# Shaping a minibinder against a CdiI immunity protein

The starting design was a helical minibinder of 94 residues that lay with its first two helices against a mostly helical face of its target, a CdiI immunity protein domain-containing protein from Alcaligenaceae. All structures and binding effects described here are model predictions, and experiments might show something different.

Target: MQIHHIDTLVSLLKVFDANYFDHALTPRLKGLNPNNRQDLSTACDMFLQAEYLAFSDRERQNFIAIIDDYLEQPDCDFGDLFASLALVFDEAIRDQRAFMGHLLTIILAYETAHV

Starting design: SALDRRARAEFLMELERIASEAVAEISGGDPEKAERLWAVVEREGLALVREARRRGLSYPEAERRYGERLEAALREARSEEDVEAAFRRVLRED

Predicted starting complex, target first:
Amino acid sequence: MQIHHIDTLVSLLKVFDANYFDHALTPRLKGLNPNNRQDLSTACDMFLQAEYLAFSDRERQNFIAIIDDYLEQPDCDFGDLFASLALVFDEAIRDQRAFMGHLLTIILAYETAHV
Amino acid sequence: SALDRRARAEFLMELERIASEAVAEISGGDPEKAERLWAVVEREGLALVREARRRGLSYPEAERRYGERLEAALREARSEEDVEAAFRRVLRED
């Protein structure tokens, strides 16, 4: 992955990074498996949605474009991104590409949630 | 643009709505099987949305072109592999 793509996606996932996550809020993630789309959506609704919607139009377009471009390339992985993060979830990410597909679907849904 | 992101999201949601009956029928109430089927629908749905955008289709055009064909193909699906094939056939046959 290119370094500036990593930095951009780290900014999106910062809400789940142990270095930035409010340790007192860890119990709210208990029992949520990030490998399950519905559980990941629940976690994102709690901690990501407000931050995502606070990003500029350009930043949101950039998040979506970067994730989509890497998912279009079946041999590309997100190893460098996940190596840059200390995710707070109880479960390890079993399939990084599947996680990023879930994440893309979730943030796209936020684009329709606002009326 | 915000309009483009919203249109992409609405199309993906429509594809998932179209697939919902097939997921329910094939999974037969097995939550692990439903989870695997939804993972296929998500992956293939994102690919279909990407291809529609690459071809320059608007949301209404993509829904007309792909939606009815996908719905018909999914009615015949009886397995996870059939669901995957239905999405890929719609892409290939366009």

On the binder's first helix, R5 formed salt bridges with the target's D57 and E111, R8 with D68, and E16 with R37. Between them, binder residues A9, L12 and M13 rested on the target's L108, T105 and T112, respectively. From the second helix, E42 reached target R37 and H102, L46 lay against G101 and L104, and R50 paired with D68. Each variant was made from the running best, initially this design, and compared with it.

## The edge near target D68

With R50E and R53W together, predicted binding was much weaker. Binder R50 had paired with target D68 and leaned on E72, while R53 only grazed Q61. The variant could not be placed reliably on the target. A glutamate facing two acidic residues probably met repulsion, although the bulky tryptophan may have contributed.

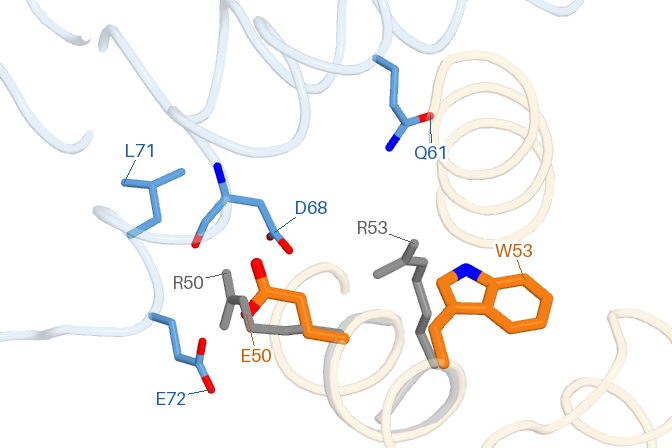
R50E and R53W laid onto the earlier design's pose near target Q61, D68, L71 and E72, with old side chains gray, new ones orange and target residues blue. Throughout, dashed lines are the polar contacts of just the one model drawn; the discussion ignores those that don't recur across predictions.

## The first helix and its surroundings

R5E with M13R was predicted to weaken binding. Binder E5 still touched target Q61, I64 and E111, but lacked the arginine's salt bridges and its hydrogen bond to the D57 backbone. R13 hydrogen-bonded to target T112, where methionine had packed. Binder R6 also settled against T112, and A2 lost its backbone hydrogen bond to D57. Negative charge near D57 and E111 was a plausible cost, though neither substitution was tested alone.

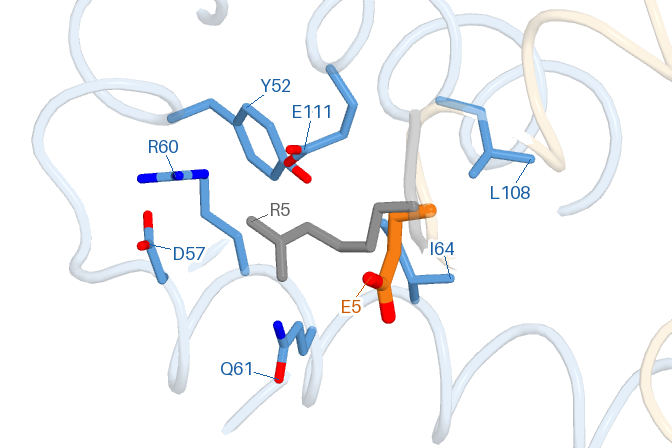
R5E among target D57, R60, Q61, I64 and E111.

A2L alone made predicted binding much weaker. Binder A2 had reached target D57 through its backbone, and the leucine variant had no dependable pose. Leucine can make the same backbone bond, so the old contact does not explain the result; the larger side chain may have fitted poorly at the helix's start.

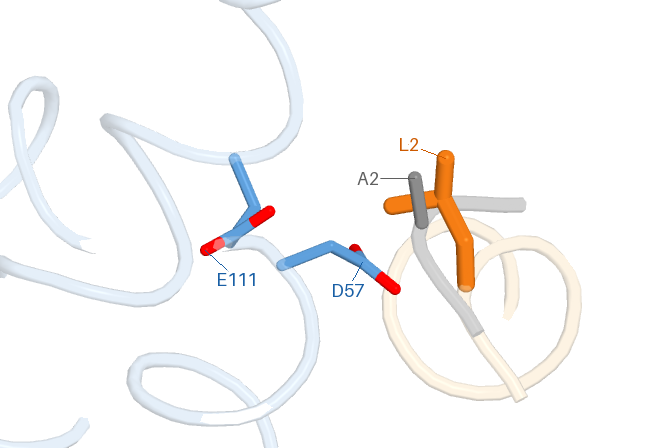
A2L beside target D57 and E111.

Combining R5Q and M13V gave weaker predicted binding. Binder Q5 hydrogen-bonded to target Q61 and lay against I64, L108 and E111, without salt bridges. The shorter V13 no longer held on to T112, though binder R6 now touched it. Binder L12 also left target T105, and the A2 bond to D57 disappeared. Either substitution could have been responsible.

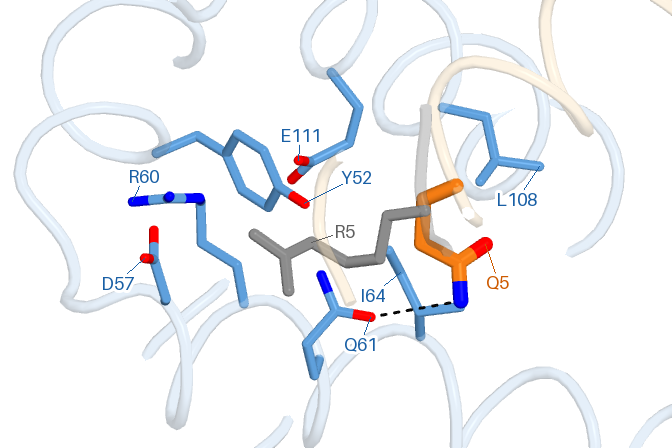
R5Q near target D57, Q61, I64, L108 and E111.

For E16K with E35R, predicted binding fell sharply. Binder E16 had formed a salt bridge with target R37, while E35 only brushed target N35 and N36. No trustworthy pose emerged. Both substitutions turned an acid into a base near R37, suggesting electrostatic repulsion.

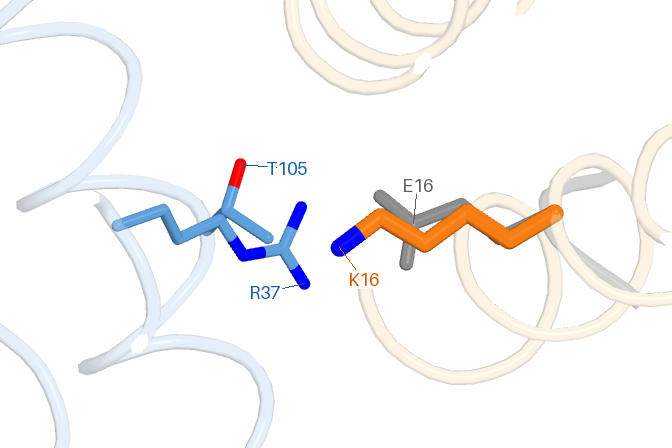
E16K laid onto the earlier design's pose beside target R37 and T105.

R5P was predicted to weaken binding greatly, and left the binder's placement uncertain. Proline cannot reproduce the arginine's salt bridges to target D57 and E111. It also lacks a backbone amide hydrogen, so it may have distorted the first helix.

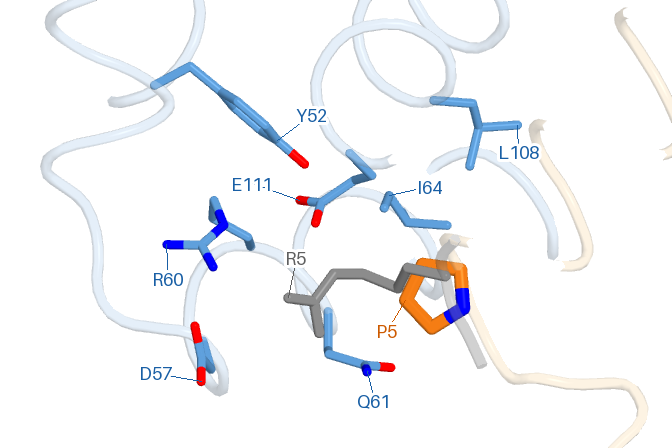
R5P facing target D57, R60, Q61, I64 and E111.

R5Q paired with E35N left predicted binding about the same. Binder Q5 kept only the packing on target I64. The new binder asparagine, however, hydrogen-bonded to the backbone of target N35 and R37 and rested on N36. Binder W38 met R37, L46 shifted from target G101 to T105, and the A2 and L12 contacts went. Arginine at position 5 was therefore dispensable in this setting, perhaps because the new contacts compensated.

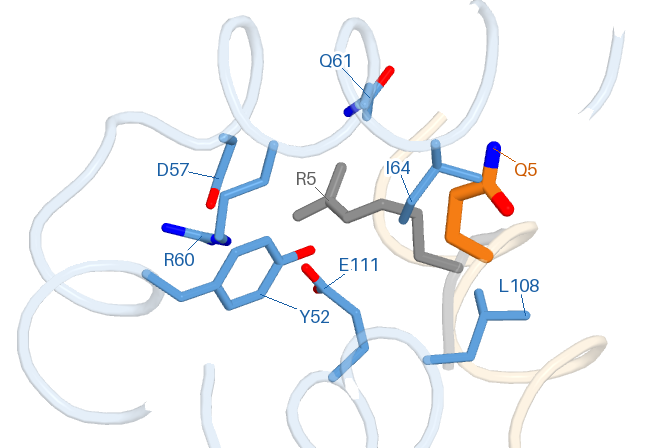
R5Q with target D57, Q61, I64 and E111.

## Contacts across both helices

Predicted binding was much weaker with M13S and R50N. Binder M13 had covered target T112, and R50 had bridged to D68; afterwards the complex had no reliable arrangement. These shorter, neutral side chains probably gave up both packing and charge pairing, in unknown proportions.

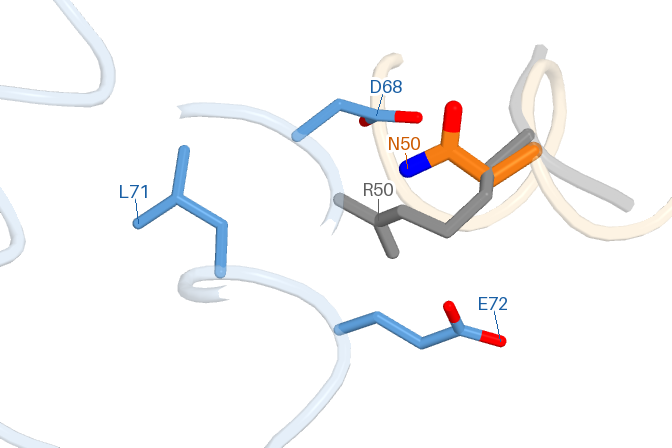
R50N laid onto the earlier design's pose near target D68, L71 and E72.

R6Y and E16K together were predicted to weaken binding severely. Binder R6 had only skimmed target E111 and T112, whereas E16 had paired with R37. The variant's pose was uncertain. This second large loss involving E16K suggested that lysine was unwelcome beside R37, though it was never isolated.

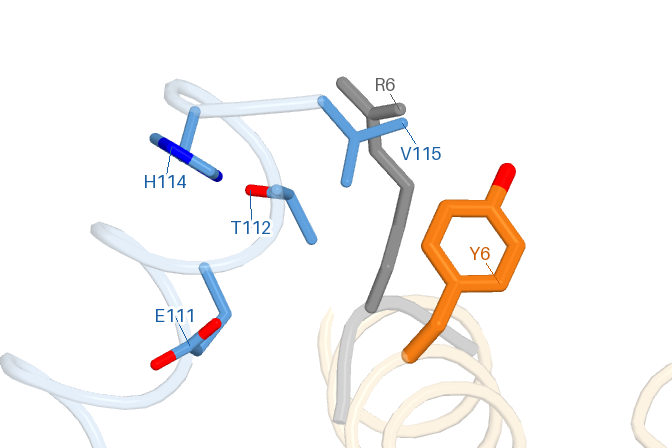
R6Y near target E111, T112, H114 and V115.

The pair R5E and E42R produced far weaker predicted binding, with no convincing pose. Binder E42 had bridged to target R37, hydrogen-bonded to the side chain and backbone of H102, and packed against H102 and T105. Arginine there would face a like charge, as would E5 near target D57 and E111. R5E had accompanied a smaller loss earlier, so position 42 probably added to the cost.

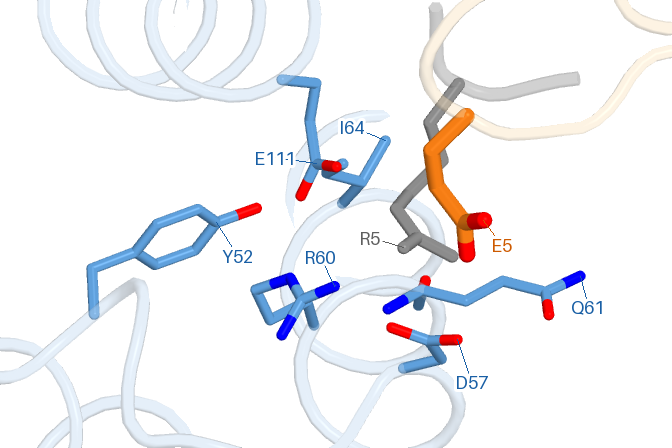
R5E beside target D57, R60, Q61, I64 and E111.

With L46F and R50T, predicted binding again dropped steeply. Binder L46 had fitted against target G101 and L104, and R50 had reached D68 and E72. The new contacts could not be established. Phenylalanine may have crowded the target's helix, while threonine could not supply the salt bridge.

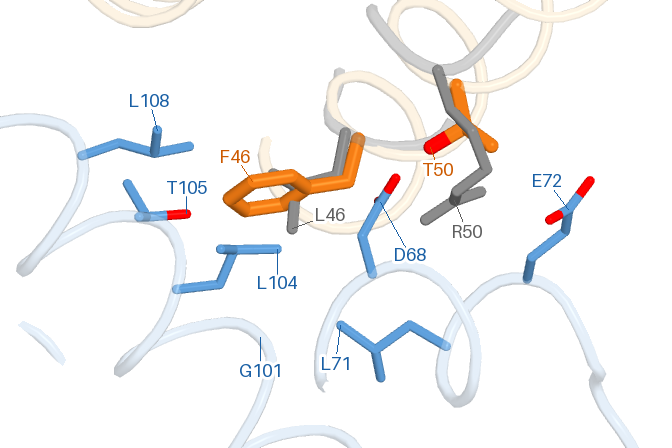
L46F and R50T laid onto the earlier design's pose near target D68, E72, G101 and L104.

## The periphery and the binder's far side

R92A was predicted to weaken binding. Neither side chain at this position on the binder's fourth helix had lasting contact with the target. Binder E35 and W38 actually gained contacts with target R37, so the interface did not explain the loss.

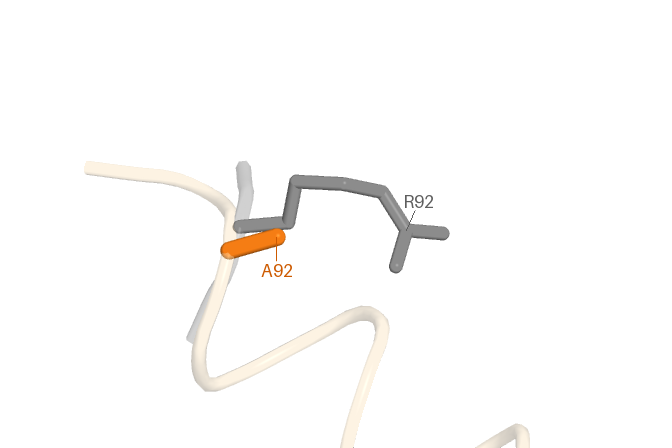
R92A, with no target residue close enough to be drawn.

R6P made predicted binding much weaker, and no dependable pose was found. Binder R6 had made only glancing contact with target E111 and T112, so disruption of the first helix seemed the likelier cause, as with proline at position 5.

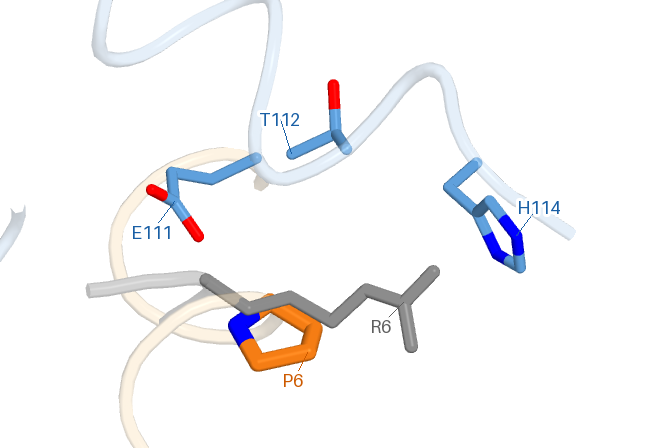
R6P laid onto the earlier design's pose near target E111, T112 and H114.

L57F with A85E gave stronger predicted binding, and this variant became the running best. Neither binder position, in a loop and the fourth helix respectively, contacted the target steadily before or after. Binder R6 gained packing on target T112, but it had done so in variants predicted to bind more weakly too. An indirect effect on the binder's fold was possible, and neither substitution could be credited alone.

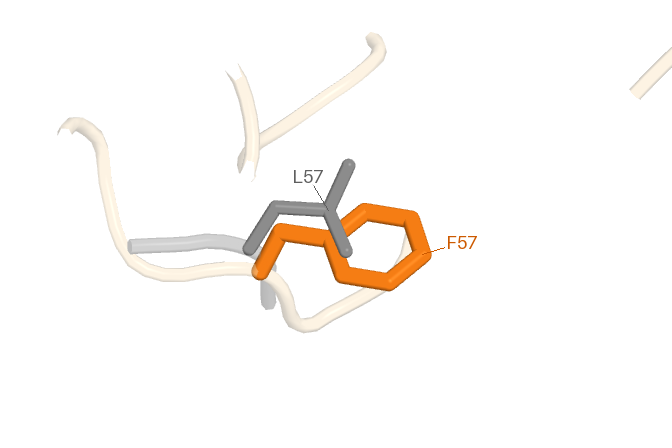
L57F, with no target residue near enough to be drawn.

## Around target R37 and H102

E42D, added to L57F and A85E, was predicted to strengthen binding and was carried forward. Binder D42 kept the salt bridge to target R37, the hydrogen bond to H102 and the packing on H102 and T105, losing the bond to the H102 backbone. Elsewhere, binder M13 gained contact with target A109, E16 with T105, and R5 a hydrogen bond to Q61. The hydrogen bonds from A2 and R5 to D57 went, as did R5's packing on R60. The shorter acid may have let the helices settle better while preserving the charge pair.

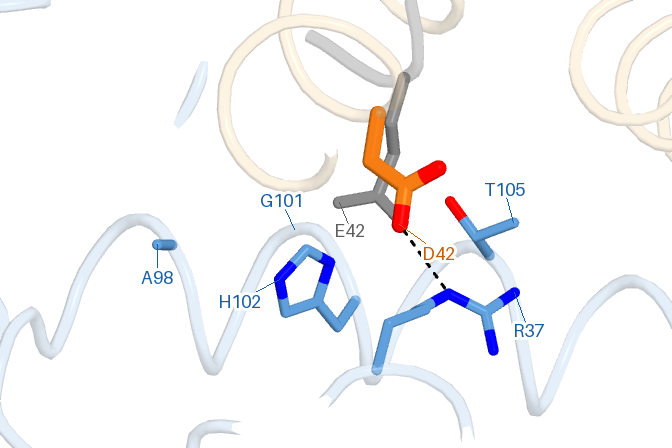
E42D among target R37, A98, G101, H102 and T105.

R5Q with D42H was predicted to weaken binding greatly, leaving no reliable pose. Binder R5 had bridged to target D57 and E111, and D42 to R37; neither glutamine nor histidine could replace those pairings. Since R5Q had been tolerated alongside E35N, losing the acid at position 42 was the likelier main cause.

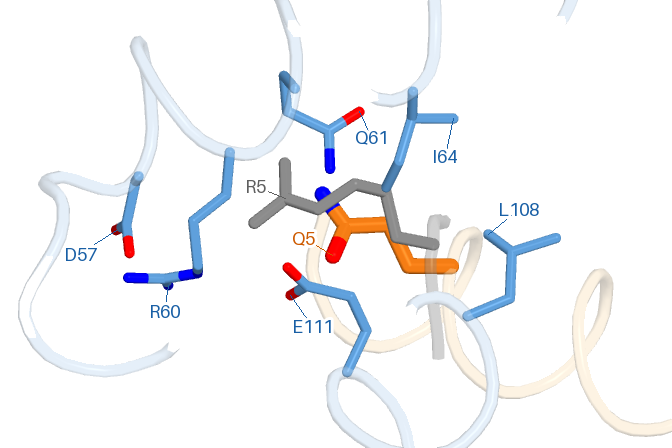
R5Q near target D57, R60, Q61, I64, L108 and E111.

## What this target wants from a binder

The best design carried E42D, L57F and A85E. Its modelled interface was confident, and its predicted binding was much stronger than that of the start.

Final design: SALDRRARAEFLMELERIASEAVAEISGGDPEKAERLWAVVDREGLALVREARRRGFSYPEAERRYGERLEAALREARSEEDVEEAFRRVLRED

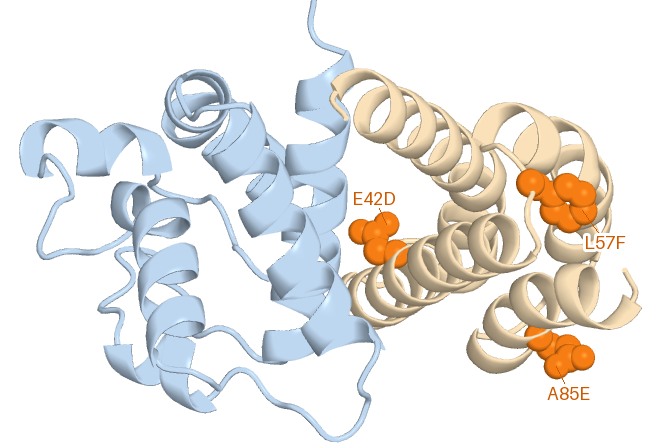
The final complex, with the target pale blue, the binder pale orange and the side chains that differ from the start as orange spheres.

The predictions favor charges matched to each side of the site. Target R37 wants acids at binder positions 16 and 42, with aspartate preferred to glutamate at 42, where it also meets H102. Target D68 pairs with binder R8, which was never varied, and R50, whose replacement always accompanied a large predicted loss, though never on its own. Binder R5 suits D57 and E111, but glutamine was tolerated there alongside E35N.

Between these charges, the predictions favor keeping the nonpolar contacts: binder A9 on target L108, M13 on A109, and L46 on G101 and L104. At the rim, binder R6 rests on target T112, W38 on R37, and E35 pairs with R94. F57 and E85 are favored as a pair and R92 is worth retaining, although none touches the target steadily.

The predictions argue against proline at binder positions 5 and 6 and leucine at position 2. Less directly, they also discourage positive charges facing target R37 and negative charges facing D57, D68 or E111.